Scientist: The target is a 3D domain-containing protein from Bacteria candidate phyla.

Target sequence: MLKESSVLADSANKSQKVVKILATAYSSSVDETDDTPFITASGSHVRNGVIAANFLPFGSKVKLPAVFGDKVFTVEDRLKDGYNDRVDIWFPSKGEALKFGVQVIEMEIFD

Starting minibinder sequence: MKYTFIYKYKNEKVEKTFDSFEKVLEFKKKQLKEIRKKFPELENLDFSDEGMTNYETKIWLKKYGALPMFETVEDENGKKQRIFLEIRKSE

The predicted pose of the binder on its target:
């Protein structure tokens, strides 16, 4: 039951839902992660456009317009258990993850 | 180990270095209180500075060497501006 709160009020509507969310960043490398640093929780390979979220089904599409404009991210990964009110954005390098940092931003949820 | 706190907003900058993690976190808390007094629109974004626990902050600093944090506010002219906060490990 990861979809709750006010989000459910719009389930019959086709328009996207917008939430304010804590967004963090991660990257994949042998020195940063576990034994399978390039494989997401859904079993896909990390790539540009992967986002981690616990409160959205795998395959969900989201946008982060203030930072990424019209770019579409797909939920293909999970965060640690209990992290139900934030998202984690995959970047190809530590430098890019650091440039994004930690921010509270609006996220548009589709699907 | 030393830790540097950085704050930037327009041409305002604060940069201070501390000799412990606890001291830099204490300074961050004070700075966030002052920022919220300046920017009332941030009062409803409590989790932006509380979303990263002290433990998470320490892990982030170990992994990346710095934790940059951003907030968006409107200035007196209605223009969107960014507040930048960072804790950085330094030698």
């Amino acid at each position: 039951m990861l979809k709750e709160s006010s989000v459910l009020a719009d389930s019959a509507n086709k328009s996207q839902k917008v939430v304010k969310i804590l967004a963090t960043a991660y990257s994949s490398s042998v020195d940063e992660t576990d034994d399978t640093p390039f494989i997401t929780a859904s079993g896909s390979h990390v790539r540009n456009g992967v986002i981690a979220a616990n409160f959205l089904p795998f395959g969900s599409k989201v946008k982060l317009p203030a930072v990424f404009g019209d770019k579409v991210f797909t939920v293909e990964d999970r965060l640690k258990d209990g992290y139900n009110d934030r998202v984690d954005i995959w970047f190809p390098s530590k430098g890019e993850a650091l440039k994004f940092g930690v921010q509270v931003i609006e996220m548009e949820i589709f699907d | 180990m030393k830790y540097t706190f950085i704050y930037k907003y327009k041409n305002e900058k604060v940069e201070k270095t501390f000799d412990s993690f606890e001291k830099v976190l204490e300074f961050k808390k004070k700075q966030l209180k002052e920022i919220r007094k300046k920017f009332p629109e941030l009062e409803n974004l409590d989790f932006s500075d509380e979303g990263m626990t002290n433990y998470e902050t320490k892990i982030w600093l170990k992994k990346y060497g710095a934790l940059p944090m951003f907030e968006t506010v409107e200035d007196e002219n209605g223009k969107k501006q960014r507040i930048f906060l960072e804790i950085r490990k330094s030698e």

Colleague: All structures and binding changes here are computational predictions, unconfirmed by measurement.

Scientist: Does E56I leave the binder's affinity intact?

Colleague: No, predicted affinity drops. E56, in the binder's second helix, forms a salt bridge with target R86 and both hydrogen-bonds to and rests against target Y83. Isoleucine can make neither polar bond, which probably explains the loss, though the variant has no reliable pose.

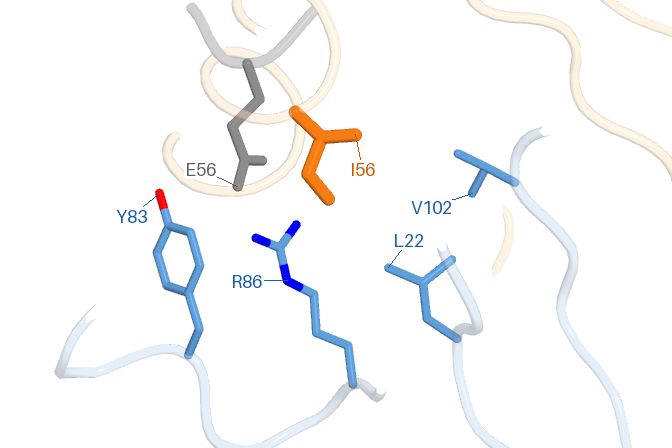
E56I, with the old side chain gray, the new one orange, and target L22, Y83, R86 and V102 blue. In every panel, a dashed line is a polar contact in that particular model; the text goes by what most predictions agree on, which may be fewer bonds.

Scientist: What does F70V do to the strength of the complex?

Colleague: It is predicted to weaken it. F70, in the binder's third strand, pairs its backbone with target V102 and lies against target Q103. Valine's placement is uncertain. It could offer the same backbone bond, so the smaller side chain is the likelier cause.

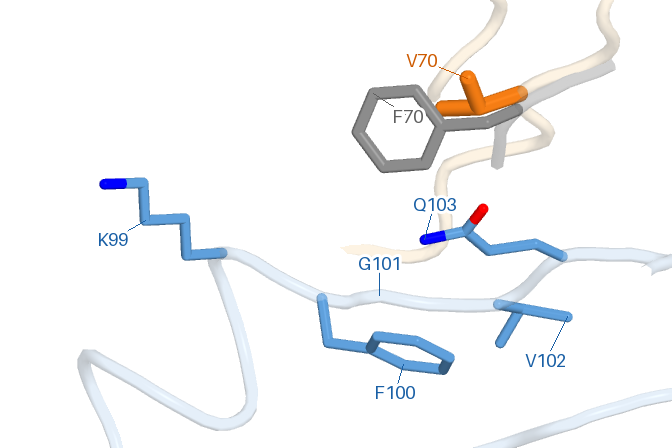
F70V overlaid on the earlier pose, near target G101, V102 and Q103.

Scientist: If the binder carried W60L, would its binding get stronger?

Colleague: No, it is expected to weaken instead. W60, in the binder's second helix, sits against target A25 and V102. The variant cannot be placed confidently, but leucine presumably covers less of that surface than the broad indole ring.

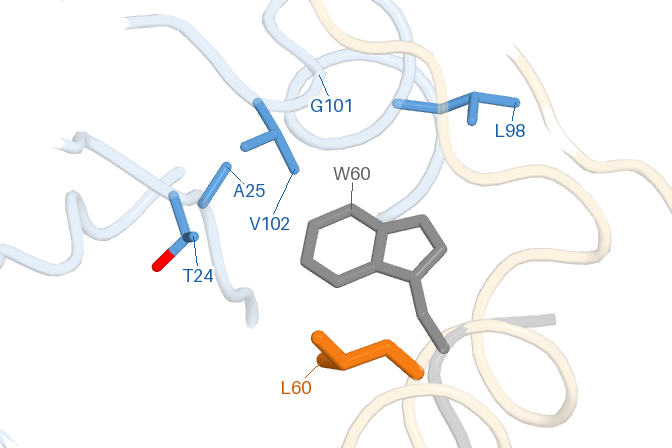
W60L beside target A25, L98, G101 and V102.

Scientist: Summarise the binding consequence of the M52E variant.

Colleague: Reduced binding is predicted. Binder M52 reaches from a loop to target V102. No dependable pose emerges for glutamate, but a charge is plausibly a poor partner for that nonpolar side chain.

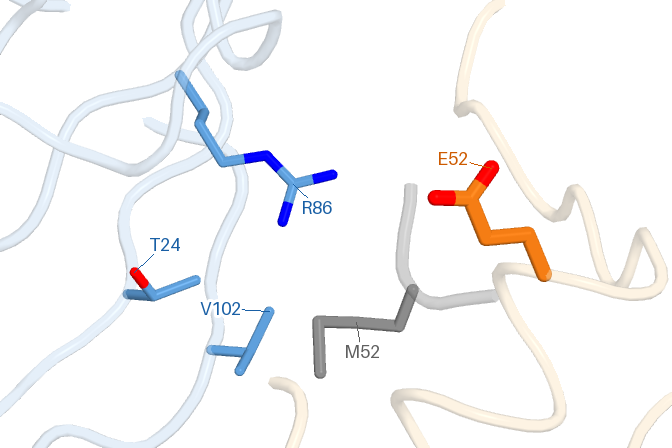
M52E overlaid on the earlier pose, near target T24, R86 and V102.

Scientist: Is binding lower or higher after Y64P?

Colleague: Lower, by prediction. Y64, in the binder's second helix, leans on K94, A97 and L98 of a target helix. Proline removes the aromatic ring and tends to disrupt helices. Either could matter, and the variant's pose is too uncertain to tell.

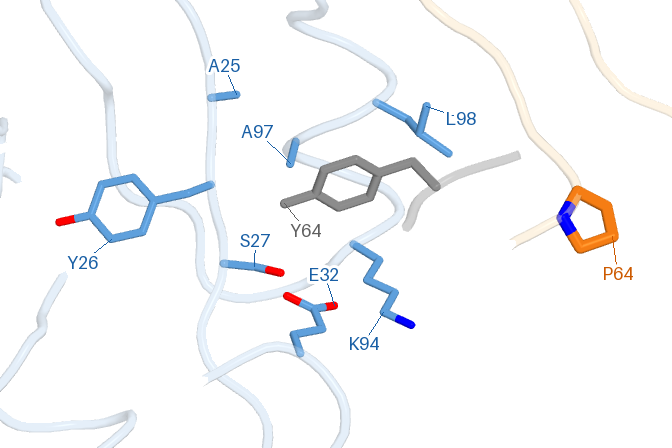
Y64P overlaid on the earlier pose, near target K94, A97 and L98.

Scientist: Does M69S leave affinity intact?

Colleague: No, computed affinity drops. M69, in the binder's third strand, only grazes target V102, and the serine variant has no trustworthy pose, so the contacts don't explain this. Methionine may support the binder's own fold.

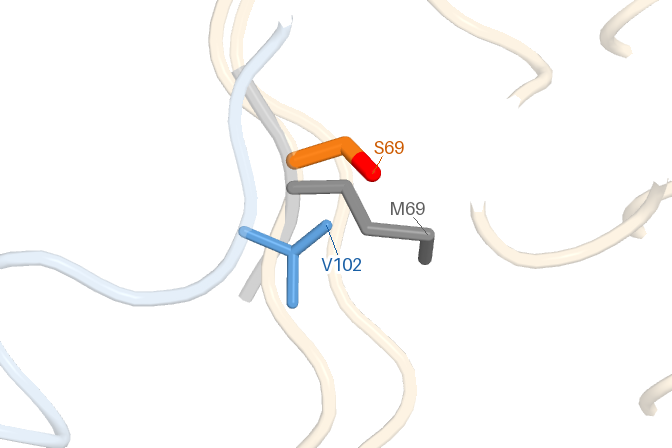
M69S overlaid on the earlier pose, near target V102.

Scientist: What does Y64F do to the strength of the complex?

Colleague: It strengthens it greatly in the prediction, and this variant replaces the start as the best design so far. Phenylalanine meets the same target K94, A97 and L98, while binder L45 loses target K20 and binder W60 loses target A25. Those contacts don't account for the gain. Perhaps the site suits an aromatic ring but makes tyrosine's hydroxyl costly to bury.

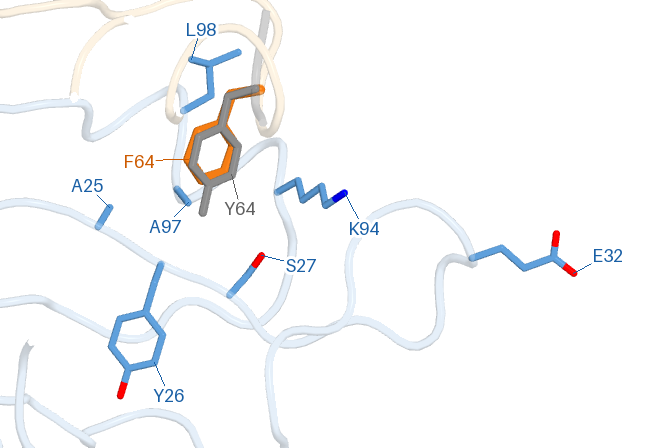
Y64F beside target K94, A97 and L98.

Scientist: With Y64F kept, would W60L make binding stronger?

Colleague: No, predicted binding weakens sharply instead. Binder W60 now rests on target G101 and V102, and leucine again yields no reliable pose. Being hydrophobic is apparently not enough here.

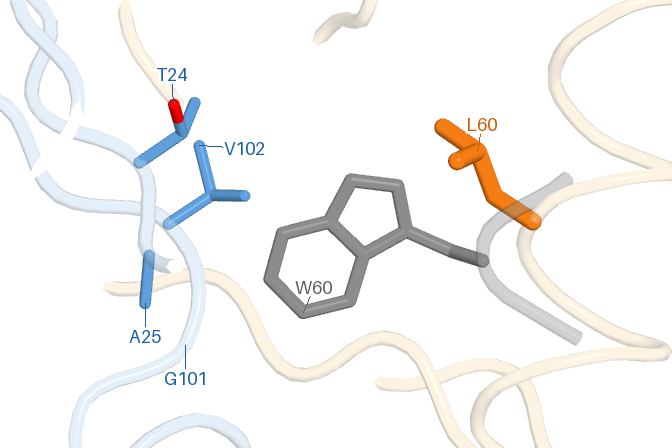
W60L overlaid on the earlier pose, near target A25, G101 and V102.

Scientist: Summarise the consequence of W60Y for binding.

Colleague: Greatly reduced binding, as modelled. Tyrosine keeps the contact with target V102 but loses G101. That suggests a single ring with a polar tip cannot stand in for tryptophan's fused rings.

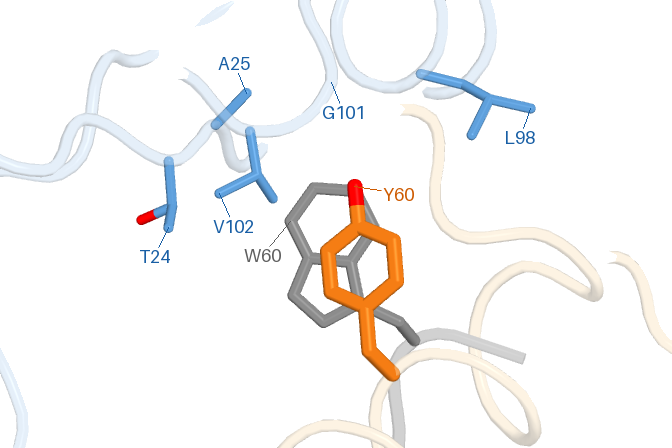
W60Y beside target L98, G101 and V102.

Scientist: Is binding lower or higher after W60T?

Colleague: Much lower, according to the prediction. The pose is uncertain, but threonine is probably too short to span target G101 and V102 as tryptophan does. Its branching near the backbone also tends to suit helices poorly.

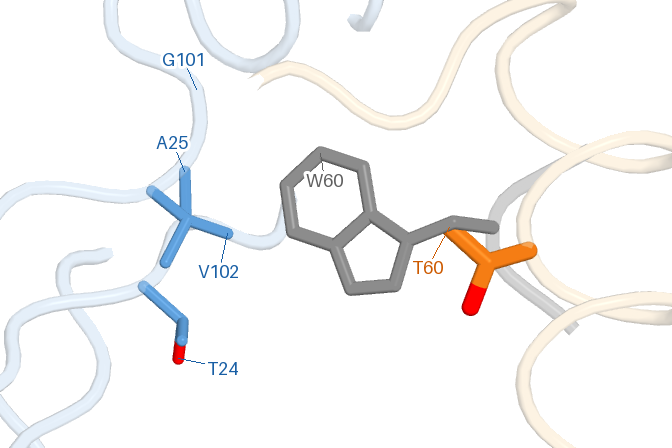
W60T overlaid on the earlier pose, near target A25, G101 and V102.

Scientist: Does N44Y leave affinity intact?

Colleague: Yes, predicted affinity is about the same. N44, in a binder loop, has no steady contact with the target, whereas tyrosine reaches target L22 and V104. Added contact need not bring a net gain, and the replacement is not carried forward.

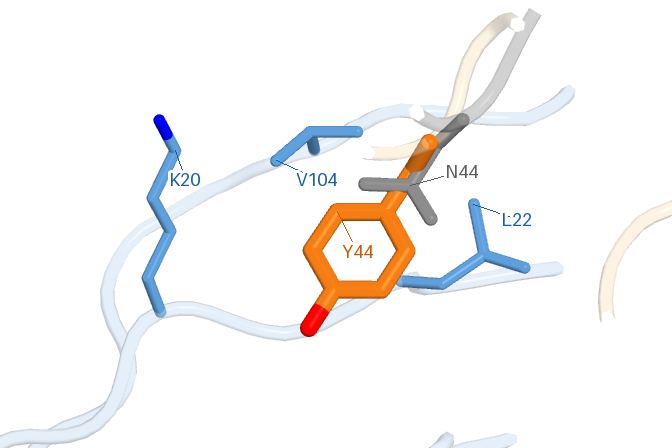
N44Y beside target K20, L22 and V104.

Scientist: What does P68M do to the strength of the complex?

Colleague: It weakens the modelled complex considerably. P68, in the binder's third strand, fits against target L98 and G101 and shares a backbone hydrogen bond with target V102. Methionine keeps that bond and the L98 contact but loses G101. Proline's compact ring may supply both a close fit and useful rigidity.

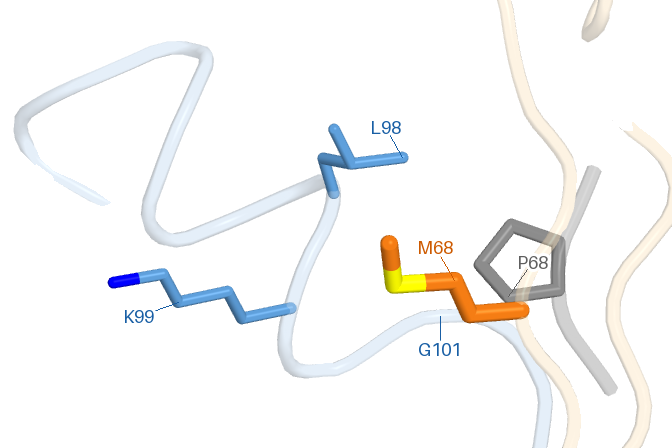
P68M beside target L98, K99 and G101.

Scientist: If the binder carried D46L, would its binding get stronger?

Colleague: Yes, it is predicted to get stronger, making Y64F+D46L the best design so far. D46, in a binder loop, makes no lasting target contact, while leucine settles against V102, Q103 and V104 on a target strand. Covering those valines with a nonpolar side chain is the likely benefit.

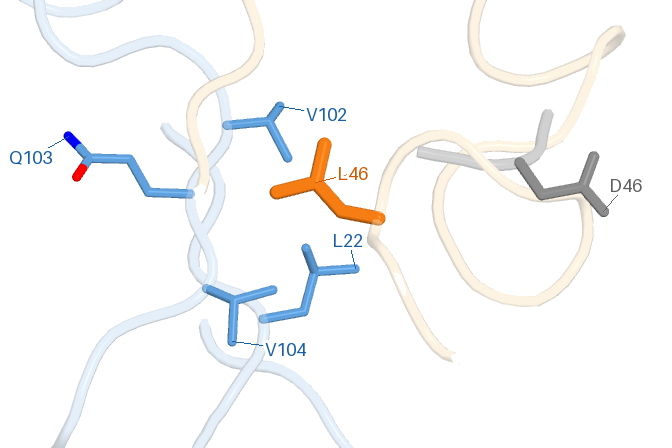
D46L, with the old binder overlaid on the new pose, near target L22, V102, Q103 and V104.

Scientist: Summarise the consequence of E56I in that design.

Colleague: Greatly reduced binding is predicted. The hydrogen bond to target Y83 and the salt bridge to target R86 disappear, and isoleucine only brushes R86 and V102. Binder G51 also loses its backbone hydrogen bond to R86, and binder M52 leaves V102. Binder L45 gains contact with target V104, and binder W60 and F64 with target L98, but that apparently cannot compensate.

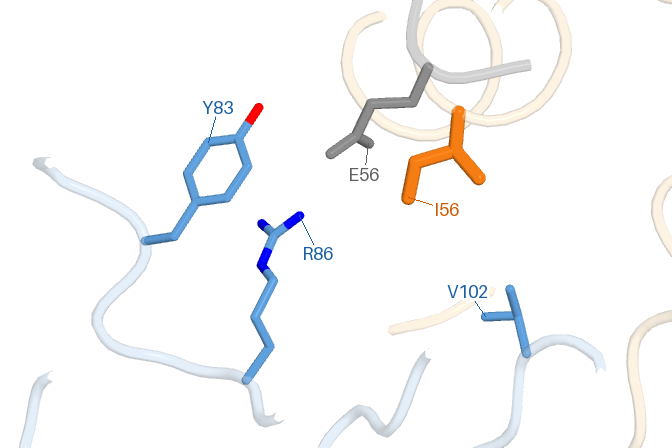
E56I beside target Y83, R86 and V102.

Scientist: Is binding lower or higher after M52I?

Colleague: Higher in the prediction, so Y64F+D46L+M52I is the best design so far. Both side chains touch target V102, and the differences lie elsewhere. Binder F70 gains a backbone hydrogen bond with target V104, binder L45 meets V104 too, and binder W60 meets target L98, while binder R82 loses a hydrogen bond to target Q103. Isoleucine, still nonpolar but less flexible, may help the surrounding interface seat.

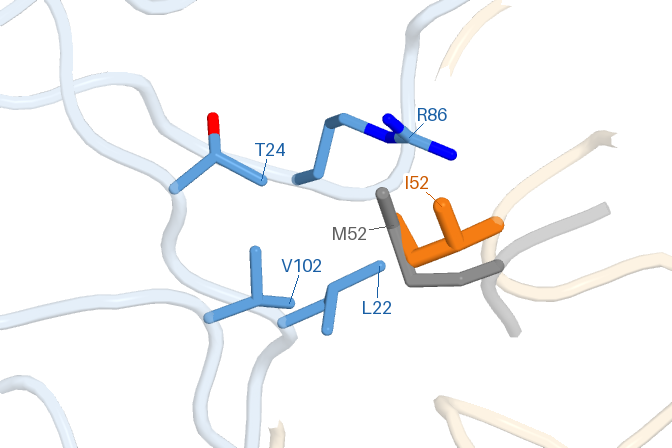
M52I beside target L22, T24, R86 and V102.

Scientist: Does P68D leave that design's affinity intact?

Colleague: No, computed affinity drops steeply. Aspartate retains the backbone bond to target V102 but gives up proline's contacts with target L98 and G101, and binder L46 loses target V104. As with methionine, the backbone bond alone seems insufficient, and a charge probably suits this nonpolar patch badly.

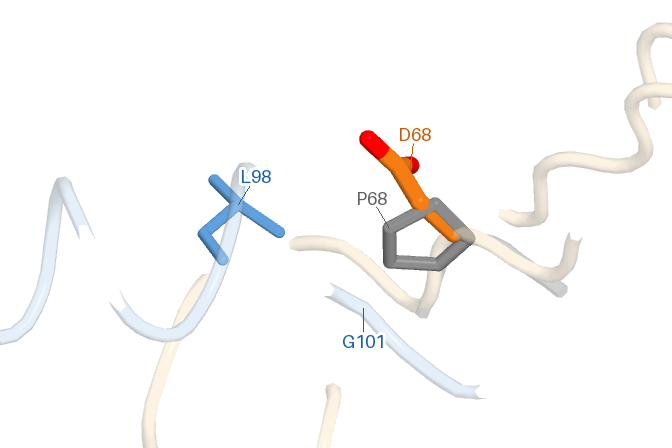
P68D beside target L98 and G101.

Scientist: What does W60K do to the strength of the complex?

Colleague: It is predicted to weaken it greatly. Lysine hydrogen-bonds to the backbone of target A25 but loses tryptophan's contacts with target L98, G101 and V102. Binder L46 also parts from target V104, and binder L67 from V102. The new bond seems a poor trade for a broad ring surface.

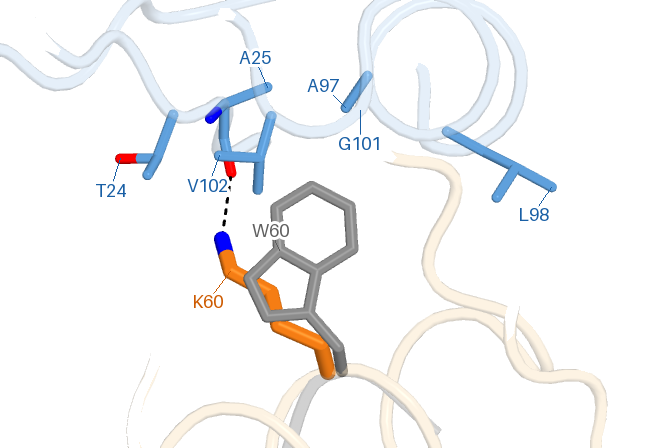
W60K beside target A25, L98, G101 and V102.

Scientist: Which design is best overall?

Colleague: Y64F+D46L+M52I, which is predicted to bind far better than the start and has a confidently modelled interface.

Final sequence: MKYTFIYKYKNEKVEKTFDSFEKVLEFKKKQLKEIRKKFPELENLLFSDEGITNYETKIWLKKFGALPMFETVEDENGKKQRIFLEIRKSE

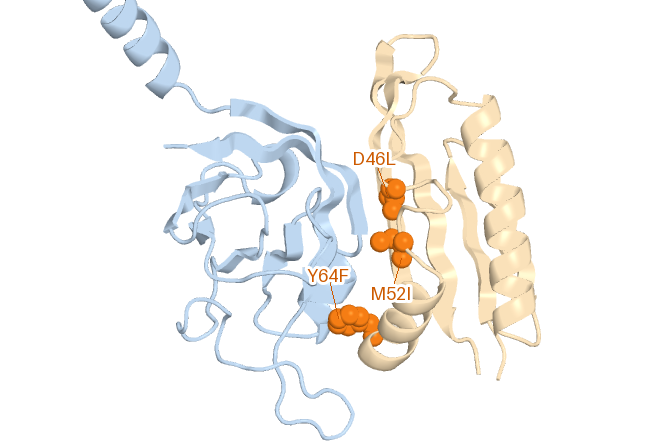
The final complex, with the target pale blue, the binder pale orange, and binder L46, I52 and F64 as orange spheres.

Scientist: What does this target want from a binder?

Colleague: The predictions favor nonpolar cover over target L22, V102 and V104 and the helix bearing A97 and L98. On the binder, that means leucine at 46, isoleucine at 52, tryptophan at 60 and phenylalanine at 64. They also favor backbone pairing with the target strand at V102 and V104, through a compact proline at binder 68 and a large phenylalanine at 70, with M69 kept between them. Target Y83 and R86 call for a polar partner, supplied by glutamate at binder 56.

On the binder, the predictions argue against smaller side chains at 60 or 70, negative charge at 52 or 68, methionine at 68, serine at 69, proline at 64, and trading the glutamate at 56 for a hydrophobic residue such as isoleucine.